# Shaping a minibinder against a bacterial isomerase

The binder covers a patch of loops and helices on bacterial 2-hydroxychromene-2-carboxylate isomerase, where a tryptophan and several prolines lie among charged side chains.

Target sequence: MNPDSADIYLYFNFRSPYCYLASKTMWRIFDEYRTNLIWRPLGGWDGRSPPDVAVKKLPIARQDMARFARRLGIPVNPPPKTTDPTLAGAGSLLAEEKGLLRPYIVEVMRKEWAEGQDIGVLDVILDVGSEIGLDREALAEAAQDPVRQAVLTHNWEEAEEKGAIGVPTFICEDEIFWGQDRIDFVLEYLRERRLSCI

Starting binder, 83 residues: MRKFSKEEIDRIVDTLHPNSSKSTREYQKEFLYEQAAKGELSARDFARNFFDPAYVPDAIDDDEERDEAQIDGVADKIREVLR

Here is the predicted structure of the unmutated complex.
């Protein structure tokens, strides 16, 4: 039993380029600190910038993506503009049940943002499952399961009630950390809480 | 070219974004009401405005031919919703 640990809610949309960047750097939160990931995947366009904000951000965010990609040494080859993350999100709930969540997140985001694949296509998700040892038929059922898909919209409702306005958002107790570029502050907060396990 | 009513916009958004929460669809509807209020639009111009604000920076190296084909497909779906 580890009664001195923290729950870290993570609101995550598989379509978001910022969630792709977080998928490369966020694991220190769980590897180096006594934390429990409370996984909250989203579907559709939930947690993405409102349309009027997105138009203004696009040129700047393209520059920032290039900066972060160079720093991390990772490729960026964007998916189609119409890519729907819902199958990926619903499938991630099964991956979590099977103890395969981390490899699932990493490989889905790599296929999408490194290879430019459309993760809204079921076979793309199923190929990830095969690569990480997740049963293909079980994943097909889970990704298309309307009950699991409804969990995704409930997750965004929960996030909004907690004060989140975008993704990725990490929440620990009443502290809200919005953005892949706030992970260093999550780590700092955990150190102040004396939750380091390394 | 046509004038898109709020009722038509509601149907389009709810049909094309069924996996988004109500709050997200309301943001999209409000934006599209503002675009429609500026004047008449073709289905294709509406489809472009429908996705242009949702073009959150997902393209560092765009495939313009692929993107335009997808917008044409969305315009066709919009025409079908409004039949």

All structures here are predicted, and each shift in binding is a model's assessment of them rather than a measurement. Every variant is compared with the parent sequence, the best design so far.

## Around the target's Trp45 and Pro80

What does H17L do to a binder loop whose histidine rests against the target's Trp45 and hydrogen-bonds to it? Predicted binding is stronger, and the change is kept. Leucine retains the contact without the bond, and the binder's Phe50 also reaches Trp45, suggesting that this ring favors nonpolar neighbors.

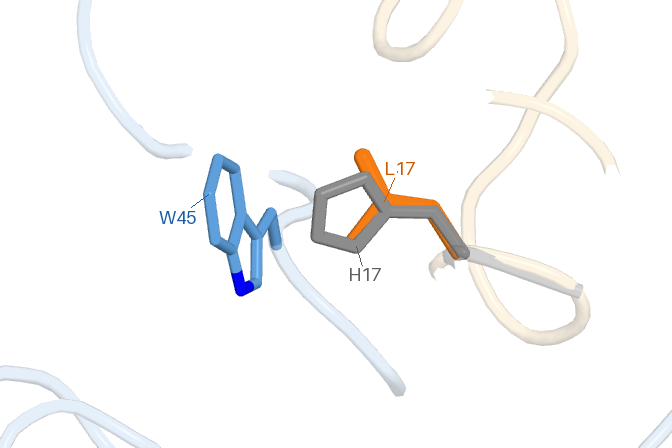
H17L beside target Trp45, with the old side chain gray, the new one orange and the target blue. Each close-up shows one of several predicted models, with close polar atoms joined by dashes; the text goes by what most predictions agree on, which may be fewer bonds.

In binder helix 4, Gln70 touches the target's Pro80 and bonds to its Lys81 backbone, so what follows from Q70E? Computed binding holds level, and the parent sequence stays. Glutamate keeps both contacts and adds the target's Thr82, to no evident benefit.

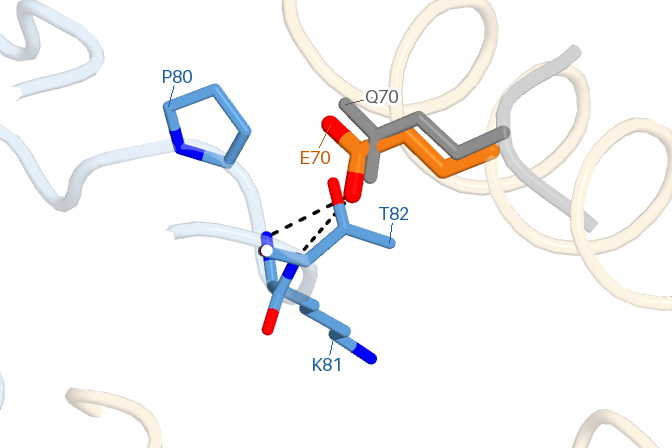
Q70E beside target Pro80, Lys81 and Thr82.

How does S20R+A54V+P57Y fare? The binder's loop residue Ser20 bonds to the target's Trp45 backbone, its Ala54 in helix 3 only grazes the surface, and its Pro57 has no steady partner. The predicted effect is strongly negative. The variant cannot be placed reliably on the target; added bulk may be responsible, but no single change can be blamed.

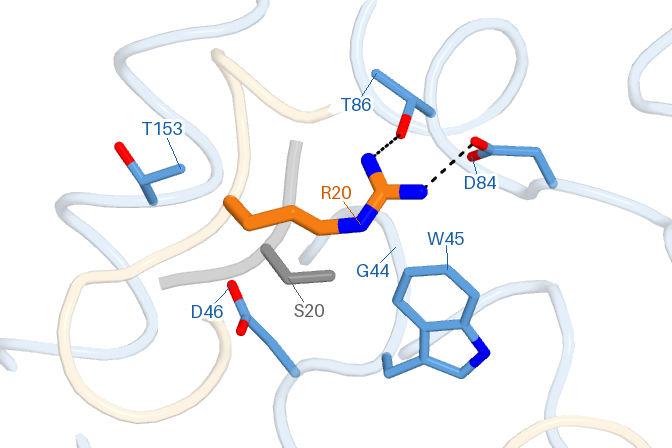
S20R near target Gly44, Trp45, Asp46 and Asp84.

And Y27E+V56A+Q70E? Tyr27 in binder helix 2 lies against the target's Pro50, Val56 in helix 3 meets the target's Leu58 and Arg62, and Gln70 sits as before. The modelled interaction gets stronger, so all three changes carry forward. Glu27 merely brushes the target, Ala56 keeps a backbone bond to Arg62, and Glu70 bonds to target Thr82. The binder's Gln28 also gains a bond to target Arg48. Since Q70E alone is neutral, the gain probably involves one or both of the other changes.

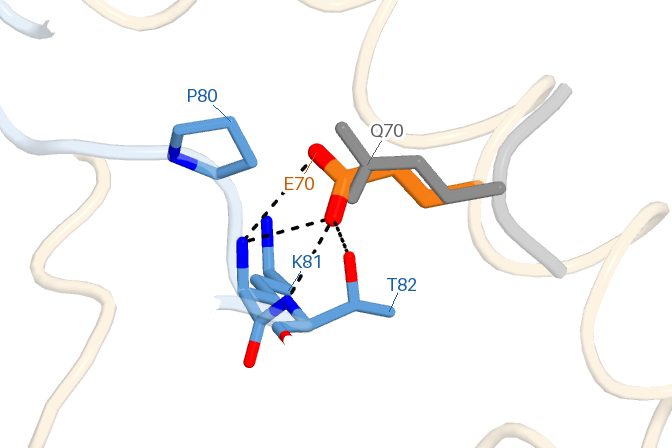
Q70E, one of three changes, with target Pro80, Lys81 and Thr82.

## The target's Asp84 and the loop around Arg48

The binder's loop residue Asn19 bonds to the target's Asp84 and Gly44 backbone and touches its Thr86. What happens with N19E? Computed binding goes down sharply. Only the Thr86 contact survives, plausibly because glutamate cannot donate a side-chain hydrogen bond to Asp84 and repels it instead.

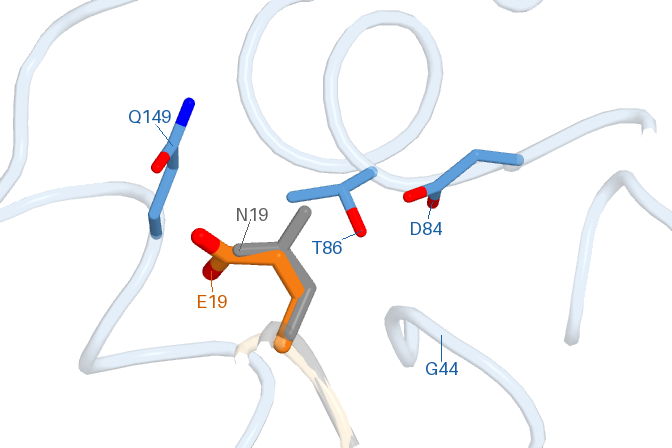
N19E among target Gly44, Asp84, Thr86 and Gln149.

What about Y55N, replacing a ring in binder helix 3 that lies against the target's Arg15, Ser16 and Arg48? Predicted binding is essentially unchanged, and tyrosine stays. Asparagine makes only glancing contact, so the ring seems dispensable in this pose.

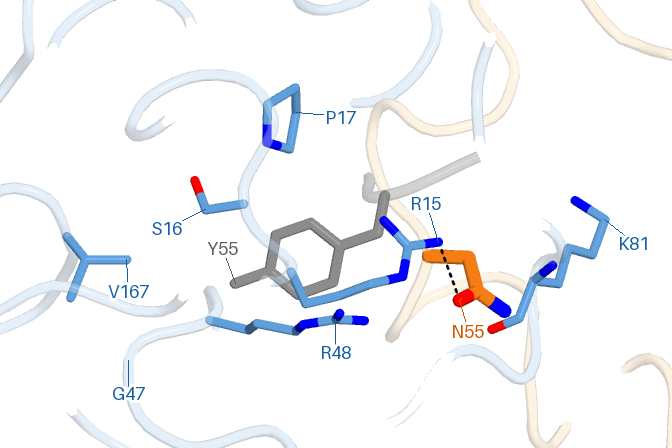
Y55N near target Arg15, Ser16, Arg48 and Lys81.

The binder's Glu27 hardly reaches the target's Pro50 and Pro51; how does E27I compare? The predicted effect is neutral, leaving glutamate in place. Isoleucine settles against Pro50, a suitably nonpolar partner, but the binder's Gln28 loses its bond to target Arg48, perhaps offsetting any gain.

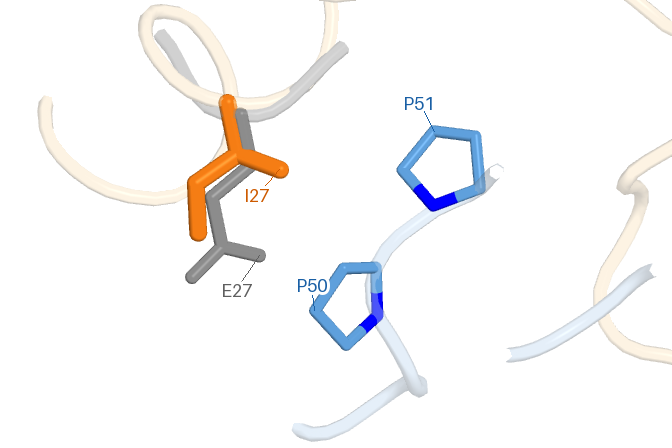
E27I beside target Pro50 and Pro51.

What comes of T24K, where the threonine in binder helix 2 touches the target's Trp45 and bonds to its Asp46? Predicted binding is weaker. Lysine still touches Trp45 but bonds to the target's Arg48 backbone instead. Despite its complementary charge, it is probably too long to replace the short hydroxyl link to Asp46.

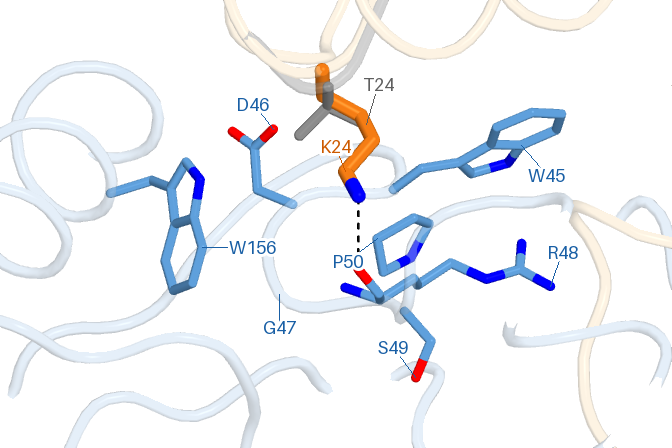
T24K with target Trp45, Asp46 and Arg48.

What if the variant is S20Y+Y55S+P57I? In the parent sequence, Ser20 bonds to the target's Trp45 backbone, Tyr55 lies by target Arg15, and Pro57 now touches target Arg62. The modelled interaction gets much weaker. Yet Tyr20 contacts the target's Gly44 and Trp45, Ser55 bonds to Arg15, and Ile57 reaches a nonpolar target patch including Met65 and Trp113. These contacts do not explain the drop, though crowding at position 20 is one possibility.

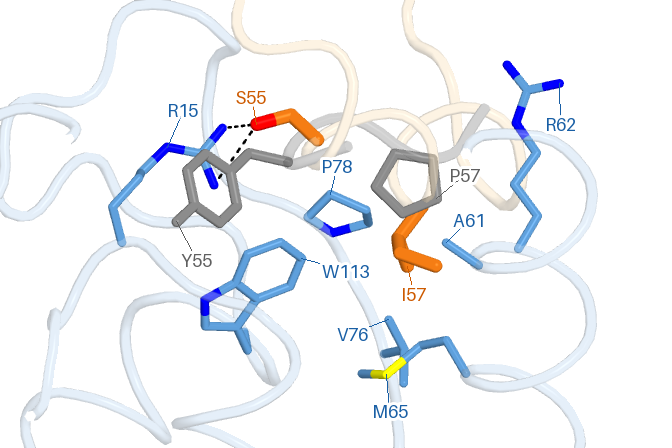
P57I and Y55S near target Arg15, Arg62, Met65 and Trp113.

The binder's Leu17 leans on the target's Trp45, so what does L17W do? Computed binding scarcely moves, and leucine is retained. Tryptophan touches both Trp45 and target Arg48, while the binder's Phe50 loses contact with Trp45. Either hydrophobic side chain appears to serve.

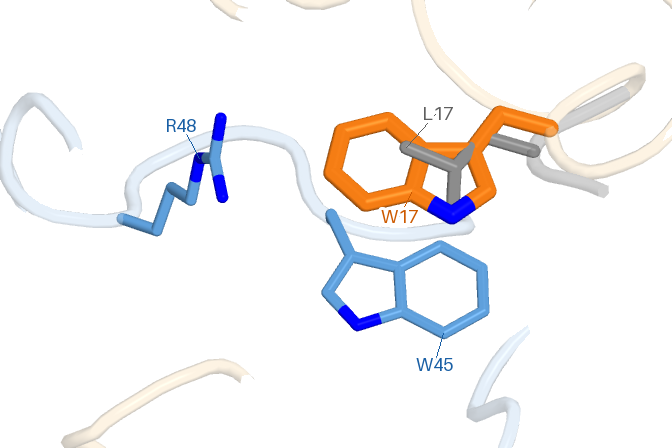
L17W beside target Trp45 and Arg48.

## Binder helices 2 and 3 and the following loop

Where does S23F+A54V+A59Y lead? The binder's Ser23, in helix 2, bonds to the target's Glu160, while binder Ala54 skims the surface and loop residue Ala59 lacks a lasting contact. Predicted binding is far weaker, and no dependable bound arrangement emerges. All three side chains grow and a hydroxyl disappears, so crowding or the lost bond could contribute. A54V appears in both variants that cannot be placed, but is never tested alone.

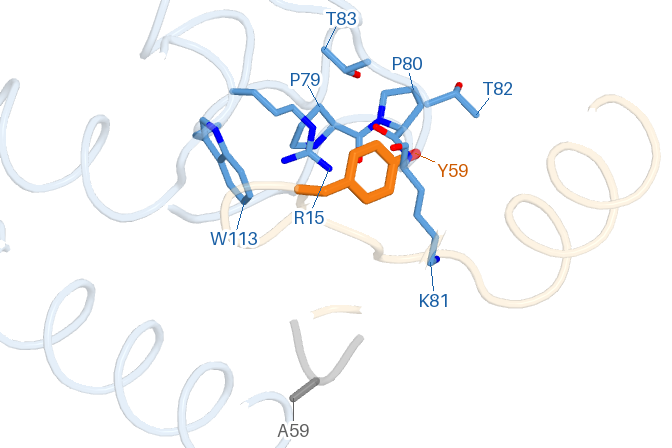
A59Y, with the variant laid onto the earlier design's pose, near target Arg15, Pro80, Lys81 and Trp113.

The binder's loop residue Asp58 forms a salt bridge with the target's Arg62. What does lengthening it through D58E do? The modelled interaction stays about as strong, and aspartate remains. Glutamate touches the target's Pro17 instead, suggesting that this particular bridge is not essential.

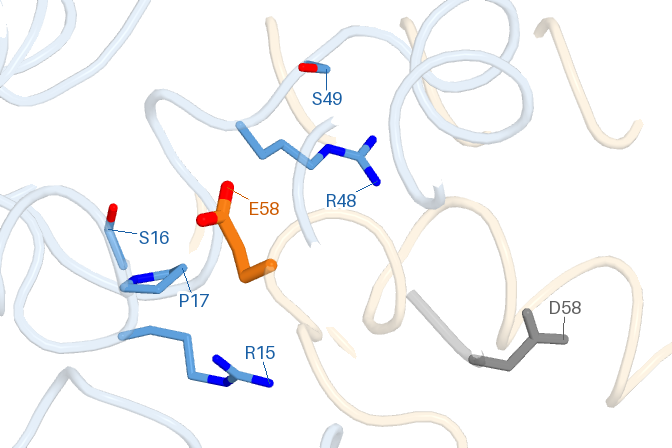
D58E, with the old binder laid onto the new pose, near target Arg15, Pro17 and Arg48.

How about P53S, at a proline in binder helix 3 that rests on the target's Val55? Computed binding goes up substantially, and this becomes the parent sequence. The binder shifts: Ser53 touches the target's Pro51, and the backbones of binder Ser53 and Ala54 bond to target Arg48. The binder's Glu27 forms a salt bridge with that same arginine. Removing proline's rigid ring may let the backbone settle around it.

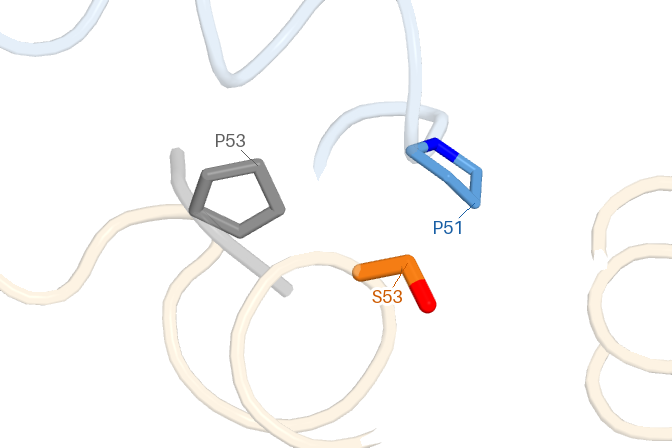
P53S beside target Pro51, with the old binder laid onto the new pose.

What is the effect of D62E, where the binder's loop aspartate only just reaches the target's Arg62? Predicted binding is much the same, so the change is dropped. The longer glutamate does form a salt bridge with Arg62, but the cost of ordering and desolvating it may cancel the attraction.

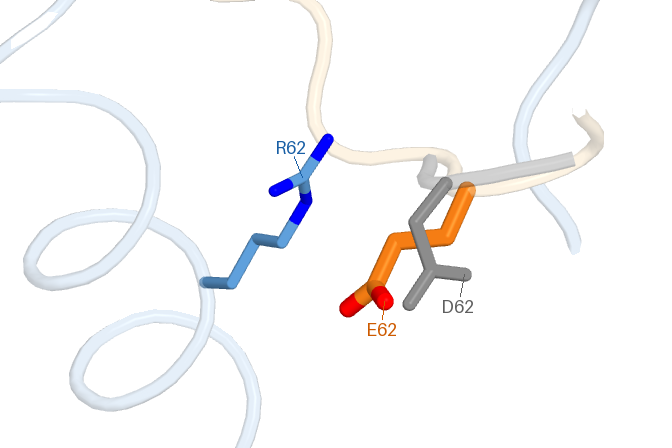
D62E beside target Arg62.

The binder's Tyr55 now lies against the target's Trp45, Lys81 and Thr82, with a backbone bond to target Arg15. What does Y55I bring? The predicted effect is negligible, and tyrosine stays. Isoleucine preserves these contacts and adds a backbone bond to Trp45, again implying that an aromatic ring is optional.

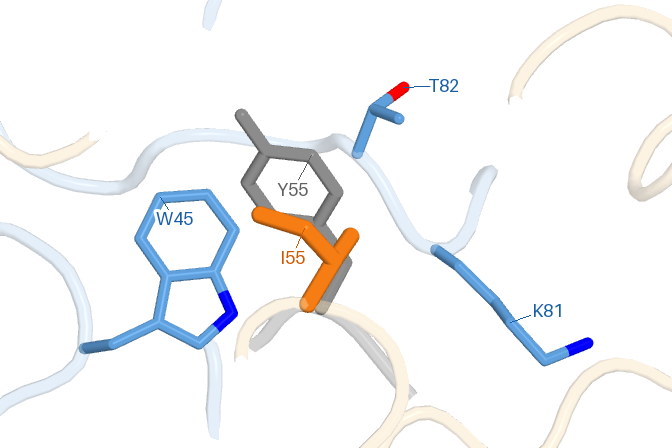
Y55I with target Trp45, Lys81 and Thr82.

## The whole interface

The best design is H17L+Y27E+P53S+V56A+Q70E, with a confidently modelled interface and far stronger predicted binding than the start.

Final sequence: MRKFSKEEIDRIVDTLLPNSSKSTREEQKEFLYEQAAKGELSARDFARNFFDSAYAPDAIDDDEERDEAEIDGVADKIREVLR

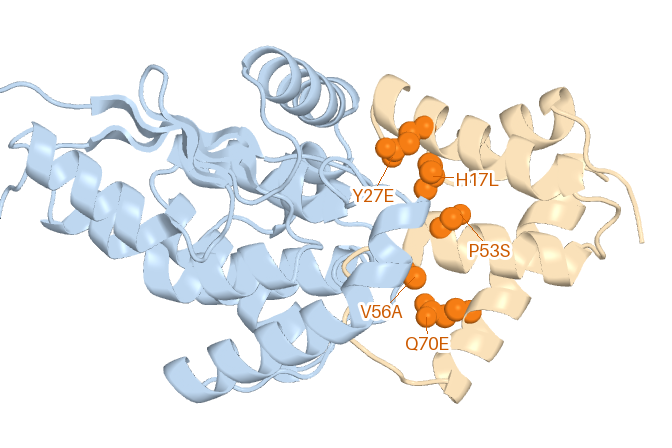
The final complex, with the target pale blue, the binder pale orange and side chains that differ from the start as orange spheres.

The predictions favor a hydrophobic residue at binder position 17 against the target's Trp45, followed by compact polar residues: Asn19 by target Thr86, Ser20 at the Trp45 backbone, Ser21 and Thr24 at target Asp46, and Ser23 at target Glu160. Among these polar positions, only 19 and 24 are tested singly.

The clearest predicted gain comes from serine replacing proline at binder position 53, with the binder's backbone, acidic Glu27 and polar Gln28 gathered around the target's Arg48. Further along, the binder's nonpolar Ile60 covers target Met65 and Trp113, its Asp61 and Asp67 pair with target Lys81, and its Glu70 bonds to target Thr82, though none has a separately demonstrated benefit.

Binder position 55 tolerates varied side chains, and longer acids at 58 or 62 add little. The predictions favor avoiding glutamate at 19, lysine at 24, and combinations that put bulky residues in place of the serines at 20 or 23.